# Designing an antibody Fv against a carrier domain-containing protein

Target: MKDKVEGIIFAAVDGLSHVLAQPVDCTAGSETALFGAEGQLDSMSLVSLIVSVEEAVEEAFGVAIVLASEKAMSARRSPFASVASLTEHVVTLIGEHAHA

Starting Fv, with heavy (HC) and light (LC) chains each numbered sequentially: VH: EVKLVESGGGLVQPGGSLSLSCAASGFTFSDILMTWVRQPPGKALEWLALIDQEDQGETTEYSASVKGRFTISRDNSQSILYLQMNALRAEDSATYYCTRFPILFYGSDYWGQGTTLTVSS VL: DIQMTQSPASLSVSVGETVTITCRATKNIKNFVAWYQQKQGRSPQLLVYAAGGLGDGVPSRFSGSGSGTQFSLRINSLQSEDFGNYYCQHSDDDAFTFGGGTKLEIK

Predicted starting complex, target first:
């Protein structure tokens, strides 16, 4: 599951990079910085990424997740900070659906 | 329906201590990063401290002006934010606001009405 | 580390005019800027988030713009209830920084 989710996130980042003024540099792999003070995305780019990832997760896993809860958005150690942290966040949310 | 209410302000001598509290309602308090901001009379707003949500370990950051003297804390079961202020100085005289920060980097969407601290001899 | 320089410090204008308040950051801060209104004797209220998003209940005569190092708050067709103080703010992972404020007074 984790590898599949990470692949979804990299594909979404790659798709987003085609429309950004500067493409996201993914050479750091799973440590690629996304959102935050050290991140490569602004607030509008993050929204686009969130939508892409939610859509791809629903297609791949059959579950509708909400990435941008108040809890997630108010976190200083943000689940959106890197590919790795976003992967863990998505995996957690998919697992919570398994208990519904 | 979000509501924040500060209390505990008053008159204190230099070197004294005072604890402020902020009662929160209308949202899941334990999920939200909280801050304290002050405003001296006739002056600009100054951020003082933040405290993380419960799931982030309630870790804290302070501005240089208050670090070592002020302590932010939270009681998530009662939905109360605190600011313990020690070694008070005349320049700490201000109205103190608690605020919530529901989307990091976006701003504080709700503010309390403030509680006033006066430090004078 | 990041400084927010807000201008003008004060402005005297008439109802119906259009005003622009600016805020300059010492570093590129993307769109991580908020604007607040503080009426005399009241607490601040969020007007603008993420440089351009309007807060809940904020009239459409307010607009925010900018990215990088230069940000603006614009008030079209100024109303009597708009007089007061305005602040920009940048926030990051471990610190928040307010601008020095702009006092908007009736002429």
């Amino acid at each position: 599951m984790k590898d599949k989710v990470e692949g979804i996130i990299f594909a979404a980042v790659d798709g987003l990079s085609h429309v950004l003024a500067q493409p996201v540099d993914c050479t750091a792999g799973s440590e690629t910085a996304l959102f935050g003070a050290e991140g490569q995305l602004d607030s509008m780019s993050l929204v686009s990424l969130i939508v892409s990832v939610e859509e791809a997760v629903e297609e791949a896993f059959g579950v509708a997740i909400v990435l941008a809860s108040e809890k997630a958005m108010s976190a200083r150690r943000s689940p959106f900070a890197s590919v790795a942290s976003l992967t863990e966040h998505v995996v957690t949310l998919i697992g919570e659906h398994a208990h519904a | 329906e979000v509501k924040l209410v500060e209390s505990g302000g008053g008159l204190v001598q230099p070197g004294g201590s005072l604890s402020l509290s902020c009662a929160a309602s209308g949202f899941t308090f334990s999920d939200i990063l909280m801050t304290w901001v002050r405003q001296p009379p006739g002056k600009a707003l100054e951020w003082l401290a933040l405290i993380d949500q419960e799931d982030q370990g309630e870790t804290t950051e302070y501005s240089a002006s208050v670090k070592g003297r002020f302590t932010i804390s939270r009681d998530n079961s009662q939905s109360i934010l605190y600011l313990q202020m020690n070694a008070l100085r005349a320049e700490d005289s201000a109205t103190y606001y608690c605020t919530r920060f529901p989307i990091l980097f976006y701003g504080s969407d709700y503010w309390g009405q403030g509680t006033t601290l006066t430090v004078s001899s | 580390d990041i400084q927010m320089t807000q201008s003008p410090a004060s402005l005297s204008v008439s109802v119906g005019e259009t005003v622009t308040i600016t805020c300059r950051a010492t570093k590129n801060i993307k769109n991580f800027v908020a604007w607040y209104q503080q009426k005399q004797g009241r607490s601040p209220q969020l007007l603008v988030y993420a440089a351009g998003g309007l807060g809940d209940g904020v009239p459409s005569r307010f607009s925010g713009s900018g990215s990088g190092t230069q940000f603006s708050l614009r008030i079209n067709s100024l109303q009597s209830e708009d007089f007061g103080n305005y602040y920009c703010q940048h926030s990051d992972d471990d610190a928040f920084t307010f601008g020095g404020g702009t006092k908007l007074e009736i002429k």

Every structure and outcome here is a computed prediction, not a laboratory measurement.

## Step 1

Problem: In CDR-H2, HC D52 and D55 form salt bridges with target R76 and K71 respectively, while HC Q53 hydrogen-bonds to the target K71 backbone. Do the swaps HC D52K, Q53E and D55W strengthen the binder's hold?

Solution: No, predicted binding is far weaker. No reliable pose emerges, plausibly because the acids facing this basic patch are lost. The starting design remains the template, the best so far, on which each step builds.

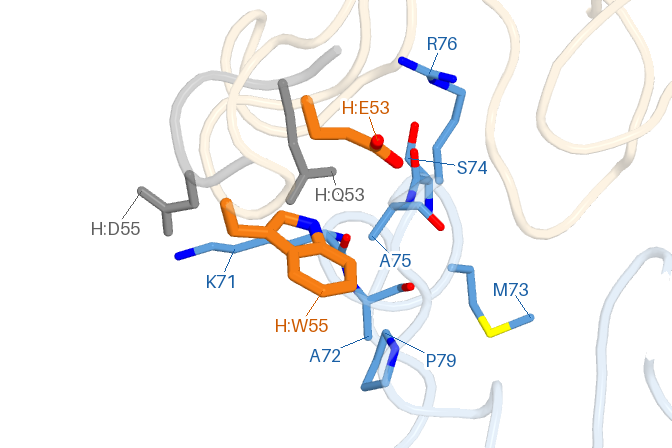
HC D55W and Q53E are overlaid on the earlier pose near target K71, A75 and R76, with old side chains gray, new ones orange and the target blue. These views use one predicted model apiece and draw its polar contacts as dashes; a bond that most other predictions lack is treated as absent in the text.

## Step 2

Problem: HC G57 grazes target R77, HC F101 bonds through its backbone to target S74, and LC D92 grazes target A37. What do HC G57Q, HC F101Q and LC D92M do to predicted binding?

Solution: Nothing. HC Q101 keeps the backbone bond. LC M92 packs against target A37, perhaps offsetting hydrogen bonds lost at target R76. The template stays.

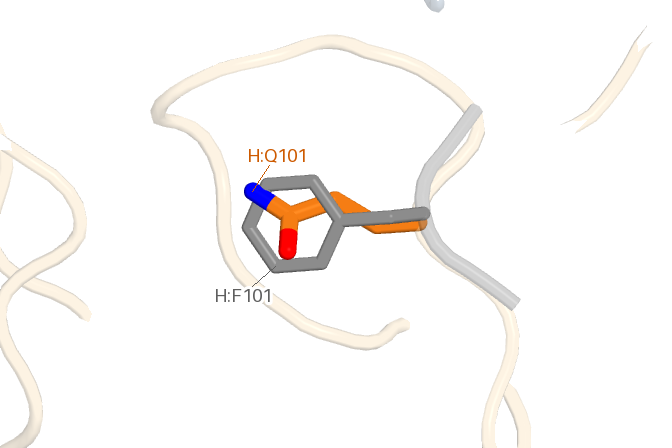
HC F101Q is shown, with no target residue close enough to draw.

## Step 3

Problem: In CDR-H3, HC F101 and P102 make backbone bonds to target S74. HC L104 makes one to target M73 and touches target R76. Do HC F101Y, P102M and L104F weaken or strengthen binding?

Solution: They strengthen predicted binding, and all three enter the template. HC Y101 keeps its bond, HC M102 packs against target E70, M73 and S74, and HC F104 reaches target L46, V47, I50 and M73. Burying this hydrophobic surface probably helps, though no swap is isolated.

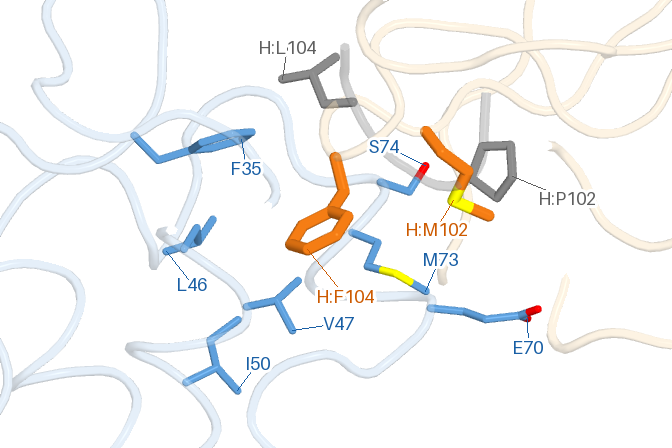
HC L104F and P102M appear with target L46, V47, I50, E70, M73 and S74.

## Step 4

Problem: HC Y106 rests against target F35. Is HC Y106H expected to increase affinity?

Solution: No, little change is expected. Histidine keeps the contact, suggesting that a smaller aromatic ring suffices. The template stays.

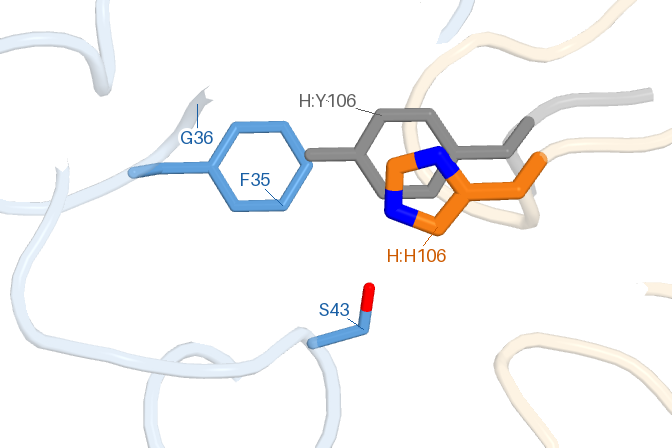
HC Y106H appears with target F35, G36 and S43.

## Step 5

Problem: HC D31 and D55 pack against target K71, the latter with a salt bridge. LC N31 brushes target D42 and S43. Can you tell whether HC D31W, HC D55K and LC N31T improve affinity?

Solution: Predicted affinity drops sharply, so the template stays. HC W31 still touches target K71 and LC T31 grazes target D42, but HC K55 puts a positive charge beside target K71. That repulsion, along with a lost bridge between HC D52 and target R76, is the likely cause.

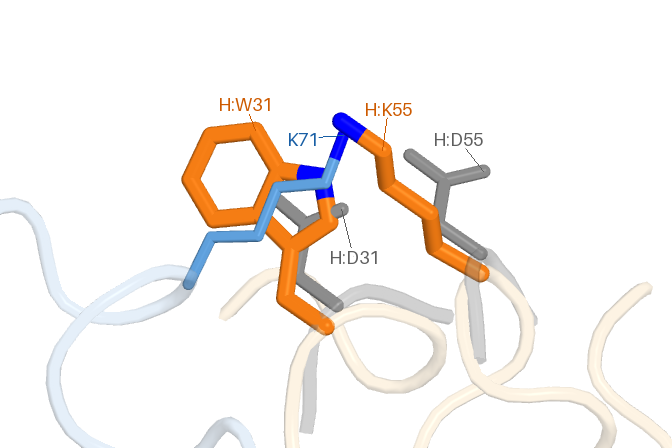
HC D31W and D55K appear with target K71.

## Step 6

Problem: HC F27 in CDR-H1 grazes target E70, HC Q56 bonds to the backbone of target R76 and R77, and HC F104 covers the hydrophobic patch. What would you expect from HC F27R, Q56E and F104V?

Solution: Expect much weaker binding; the template stays. HC R27 remains peripheral and HC E56 gains a salt bridge to target R77, but HC V104 touches only target M73. Valine seems too short to reach target L46 and I50.

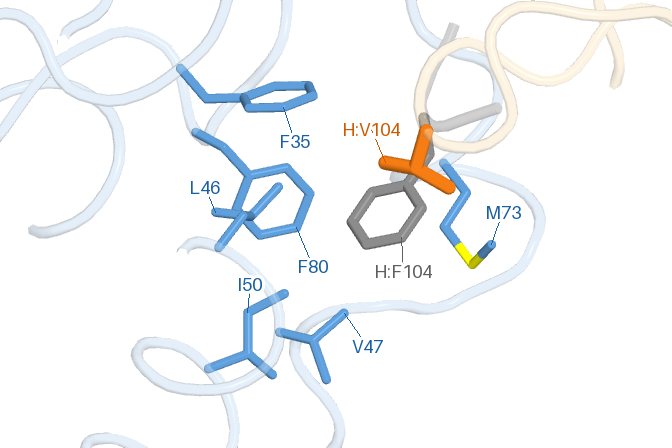
HC F104V appears with target L46, V47, I50 and M73.

## Step 7

Problem: HC L50 packs against target R76, and HC Y101 bonds through its backbone to target S74. Do HC L50I and Y101R strengthen the binder's hold?

Solution: No, predicted binding weakens, and the template stays. Both contacts survive, while HC F104 replaces HC Y106 against target F35. The contacts offer no clear explanation.

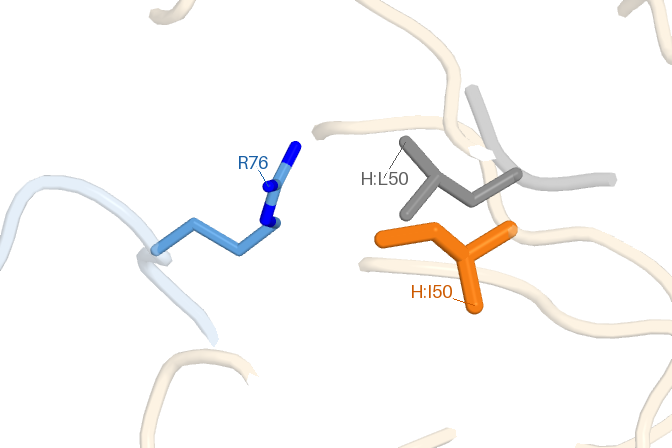
HC L50I appears with target R76.

## Step 8

Problem: HC L33 bonds through its backbone to target S74 and touches target R76. HC F104 covers the hydrophobic patch, and LC F32 lies against target G36 and A37. What do HC L33P, HC F104V and LC F32M do to predicted binding?

Solution: Decline, and a steep one; the template stays. HC P33, lacking an amide hydrogen, loses its bond, and HC V104 again misses target L46 and I50. Either could be costly. LC M32 still touches target A37.

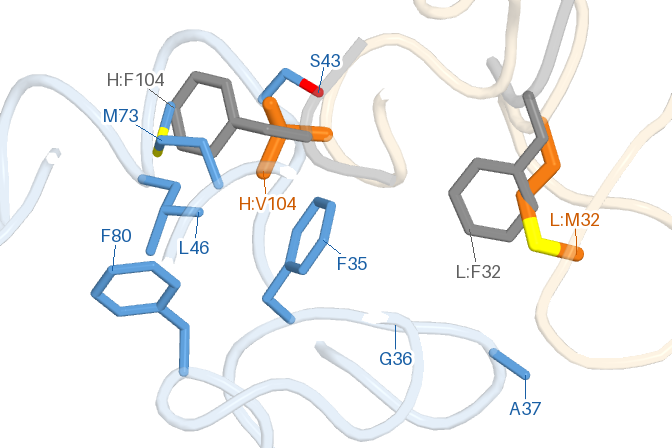
HC F104V and LC F32M appear with target F35, G36, A37, L46 and M73.

## Step 9

Problem: HC D31 touches target K71, and HC Y106 touches target F35. Do HC D31N and Y106W weaken or strengthen binding?

Solution: Neither; predicted binding is steady, and the template stays. Both contacts persist, and HC W106 also reaches target G36. Apparently HC 31 needs no charge and HC 106 accepts a larger ring.

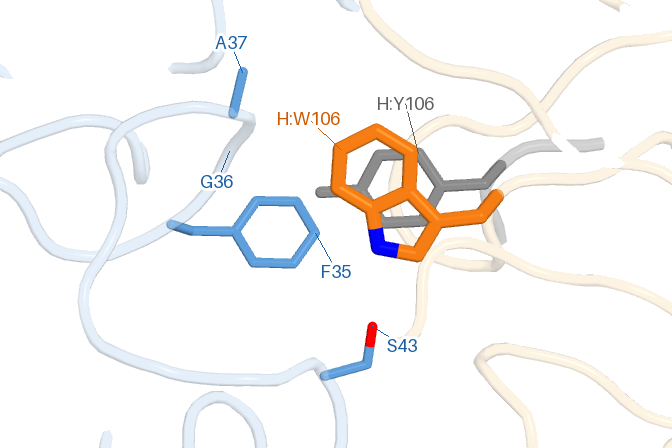
HC Y106W appears with target F35, G36 and A37.

## Step 10

Problem: HC D52 bridges to target R76, and LC K30 hydrogen-bonds to the backbone of target G36, A37 and G39. Are HC D52E and LC K30H expected to increase affinity?

Solution: No, a decrease is expected, so the template stays. HC E52 keeps the bridge, but neighbouring HC Q53 loses its contacts, and LC H30 merely brushes target A37. Lysine's long, flexible donor probably suits this loop better, although the longer acid may share the blame.

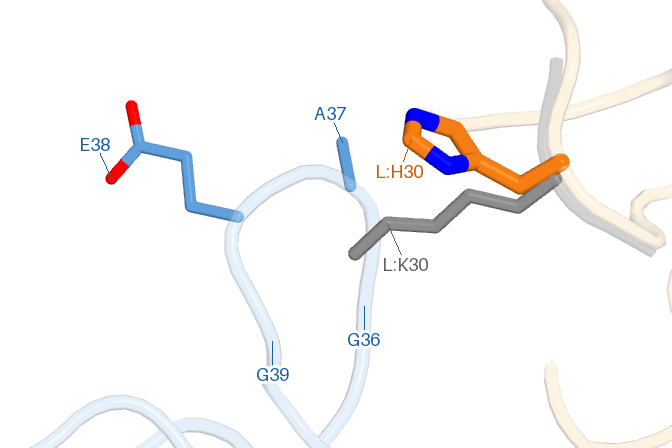
LC K30H appears with target G36, A37, E38 and G39.

## Step 11

Problem: HC I103 makes a backbone bond with target M73 and touches target S74. Can you tell whether HC I103P improves affinity?

Solution: Yes, predicted affinity improves, and the swap joins the template. Proline gives up the bond but packs against target S74, A75 and R76, while HC F105 gains contact with target M73. The ring may also hold CDR-H3 in a favorable shape.

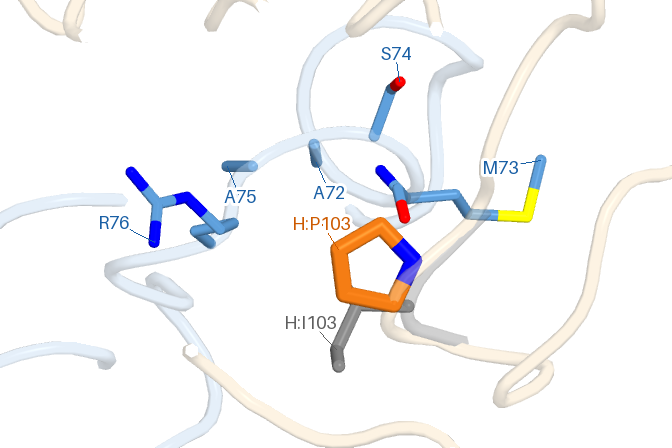
HC I103P appears with target M73, S74, A75 and R76.

## Step 12

Problem: LC D93 in CDR-L3 bonds through its backbone to target R76. What would you expect from LC D93E?

Solution: Expect roughly unchanged binding; the template stays. The bond persists, presumably because it does not depend on side-chain length.

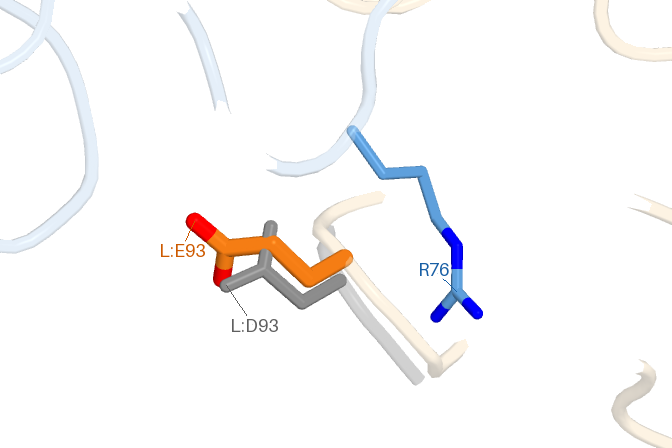
LC D93E appears with target R76.

## Step 13

Problem: LC F32 lies against target G36 and A37, while LC G53 in CDR-L2 has no consistent target contact. Do LC F32M and G53N strengthen the binder's hold?

Solution: Yes, predicted binding strengthens, and both join the template. LC M32 has no lasting target contact and LC N53 only brushes target S43 and M44, so the contacts do not explain the gain.

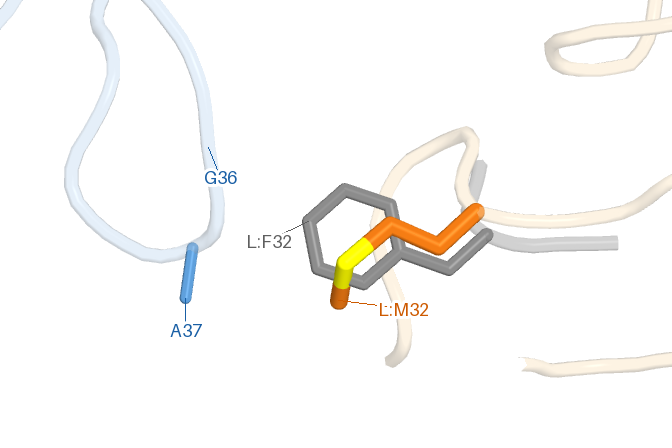
LC F32M appears with target G36 and A37.

## Step 14

Problem: HC F104 now packs against target L46, I50, M73 and F80 and keeps its backbone bond to target M73. HC Y106 touches target F35. What do HC F104P and Y106W do to predicted binding?

Solution: Decline, by a wide margin; the template stays. HC W106 touches target F35 and M73, but HC P104 loses both the patch and the bond. Since tryptophan is tolerated in step 9, proline is the likelier cause.

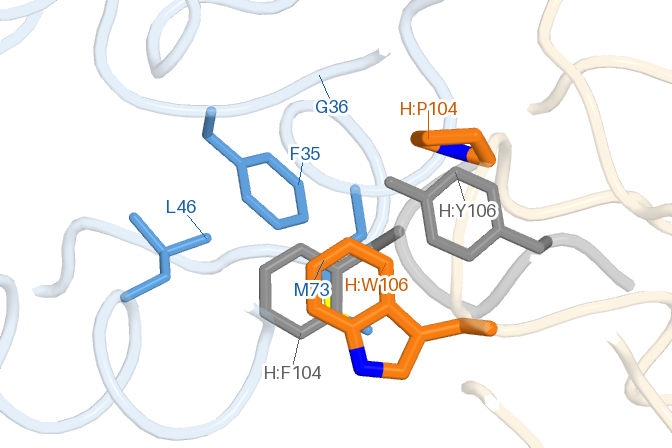
HC F104P and Y106W appear with target F35, L46 and M73, with the old binder overlaid on the new pose.

## Step 15

Problem: HC I32 touches target E70, HC L50 touches target R76, and HC Q56 lies along target A75 to R77. Do HC I32L, L50G and Q56R weaken or strengthen binding?

Solution: They weaken predicted binding, and the template stays. HC L32 makes only glancing contact, HC G50 loses target R76, and HC R56 brings positive charge near target R77. HC D52 also loses its salt bridge. Poorer packing and repulsion may both contribute.

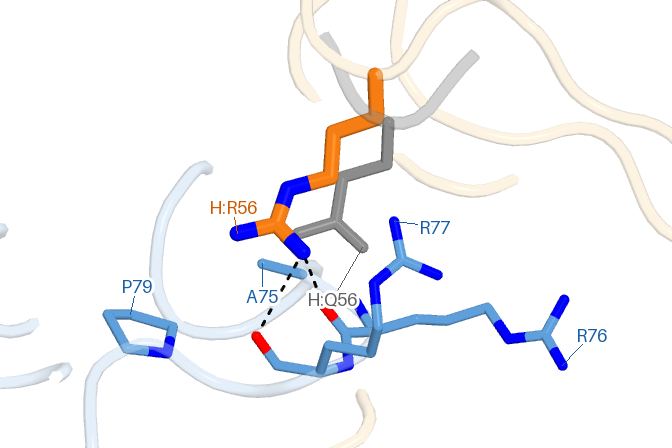
HC Q56R appears with target A75, R76 and R77.

## Step 16

Problem: HC P103 packs along target S74 to R76, and HC F104 covers the hydrophobic patch. Are HC P103I and F104L expected to increase affinity?

Solution: No, a decrease is expected; the template stays. HC I103 regains its backbone bond but loses the packing, and HC L104 reaches much of the patch but misses target I50. Both reverse swaps from earlier gains, so both plausibly matter.

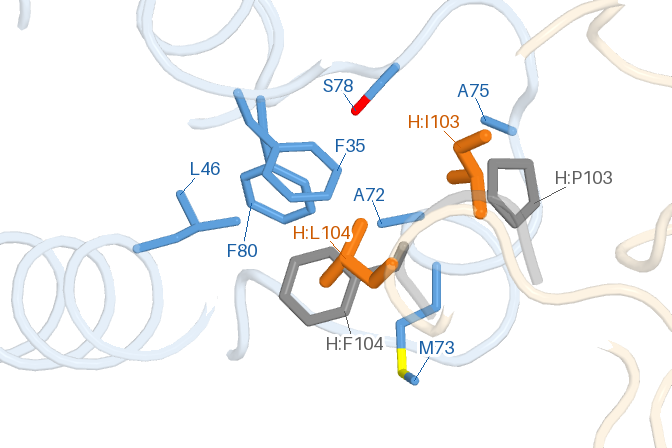
HC F104L and P103I appear with target F35, L46, M73, A75 and F80.

## Step 17

Problem: LC A50 in CDR-L2 grazes target S43. Can you tell whether LC A50L improves affinity?

Solution: Predicted affinity drops, and the template stays. Leucine packs against target S43, so lost contact is not the explanation. A bulky nonpolar group may simply suit this polar spot poorly.

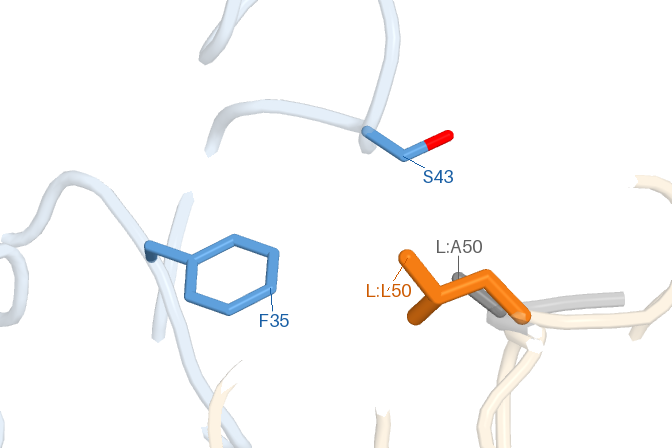
LC A50L appears with target F35 and S43.

## What this target wants

The best design comes from step 13. It carries HC F101Y, P102M, I103P and L104F with LC F32M and G53N, has a confidently modelled interface, and is predicted to bind far better than the start.

Final sequence: VH: EVKLVESGGGLVQPGGSLSLSCAASGFTFSDILMTWVRQPPGKALEWLALIDQEDQGETTEYSASVKGRFTISRDNSQSILYLQMNALRAEDSATYYCTRYMPFFYGSDYWGQGTTLTVSS VL: DIQMTQSPASLSVSVGETVTITCRATKNIKNMVAWYQQKQGRSPQLLVYAAGNLGDGVPSRFSGSGSGTQFSLRINSLQSEDFGNYYCQHSDDDAFTFGGGTKLEIK

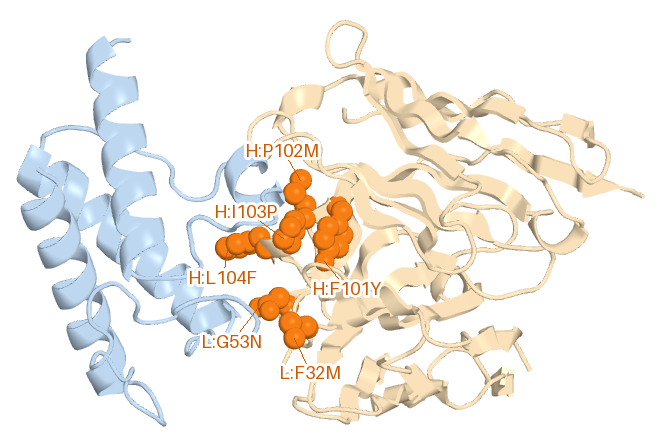
The final complex shows the target in pale blue, the binder in pale orange and the changed side chains as orange spheres.

The predictions favor a large aromatic at HC 104, against target L46, I50, M73 and F80, preceded by proline at HC 103 and supported by HC Y101 and M102. They favor acids at HC 52 and 55 facing target R76 and K71, leucine at HC 33 and 50 against target R76, and lysine at LC 30 for the target's G36 to G39 loop. LC M32 and N53 help as a pair for unclear reasons, while HC 106 accepts several aromatic rings.

They disfavor positive charge in CDR-H2 near target K71, R76 or R77, valine or proline at HC 104, proline at HC 33, and leucine at LC 50. Most of these preferences are inferred from combined swaps; only HC P103 and the cost of LC L50 are shown in isolation.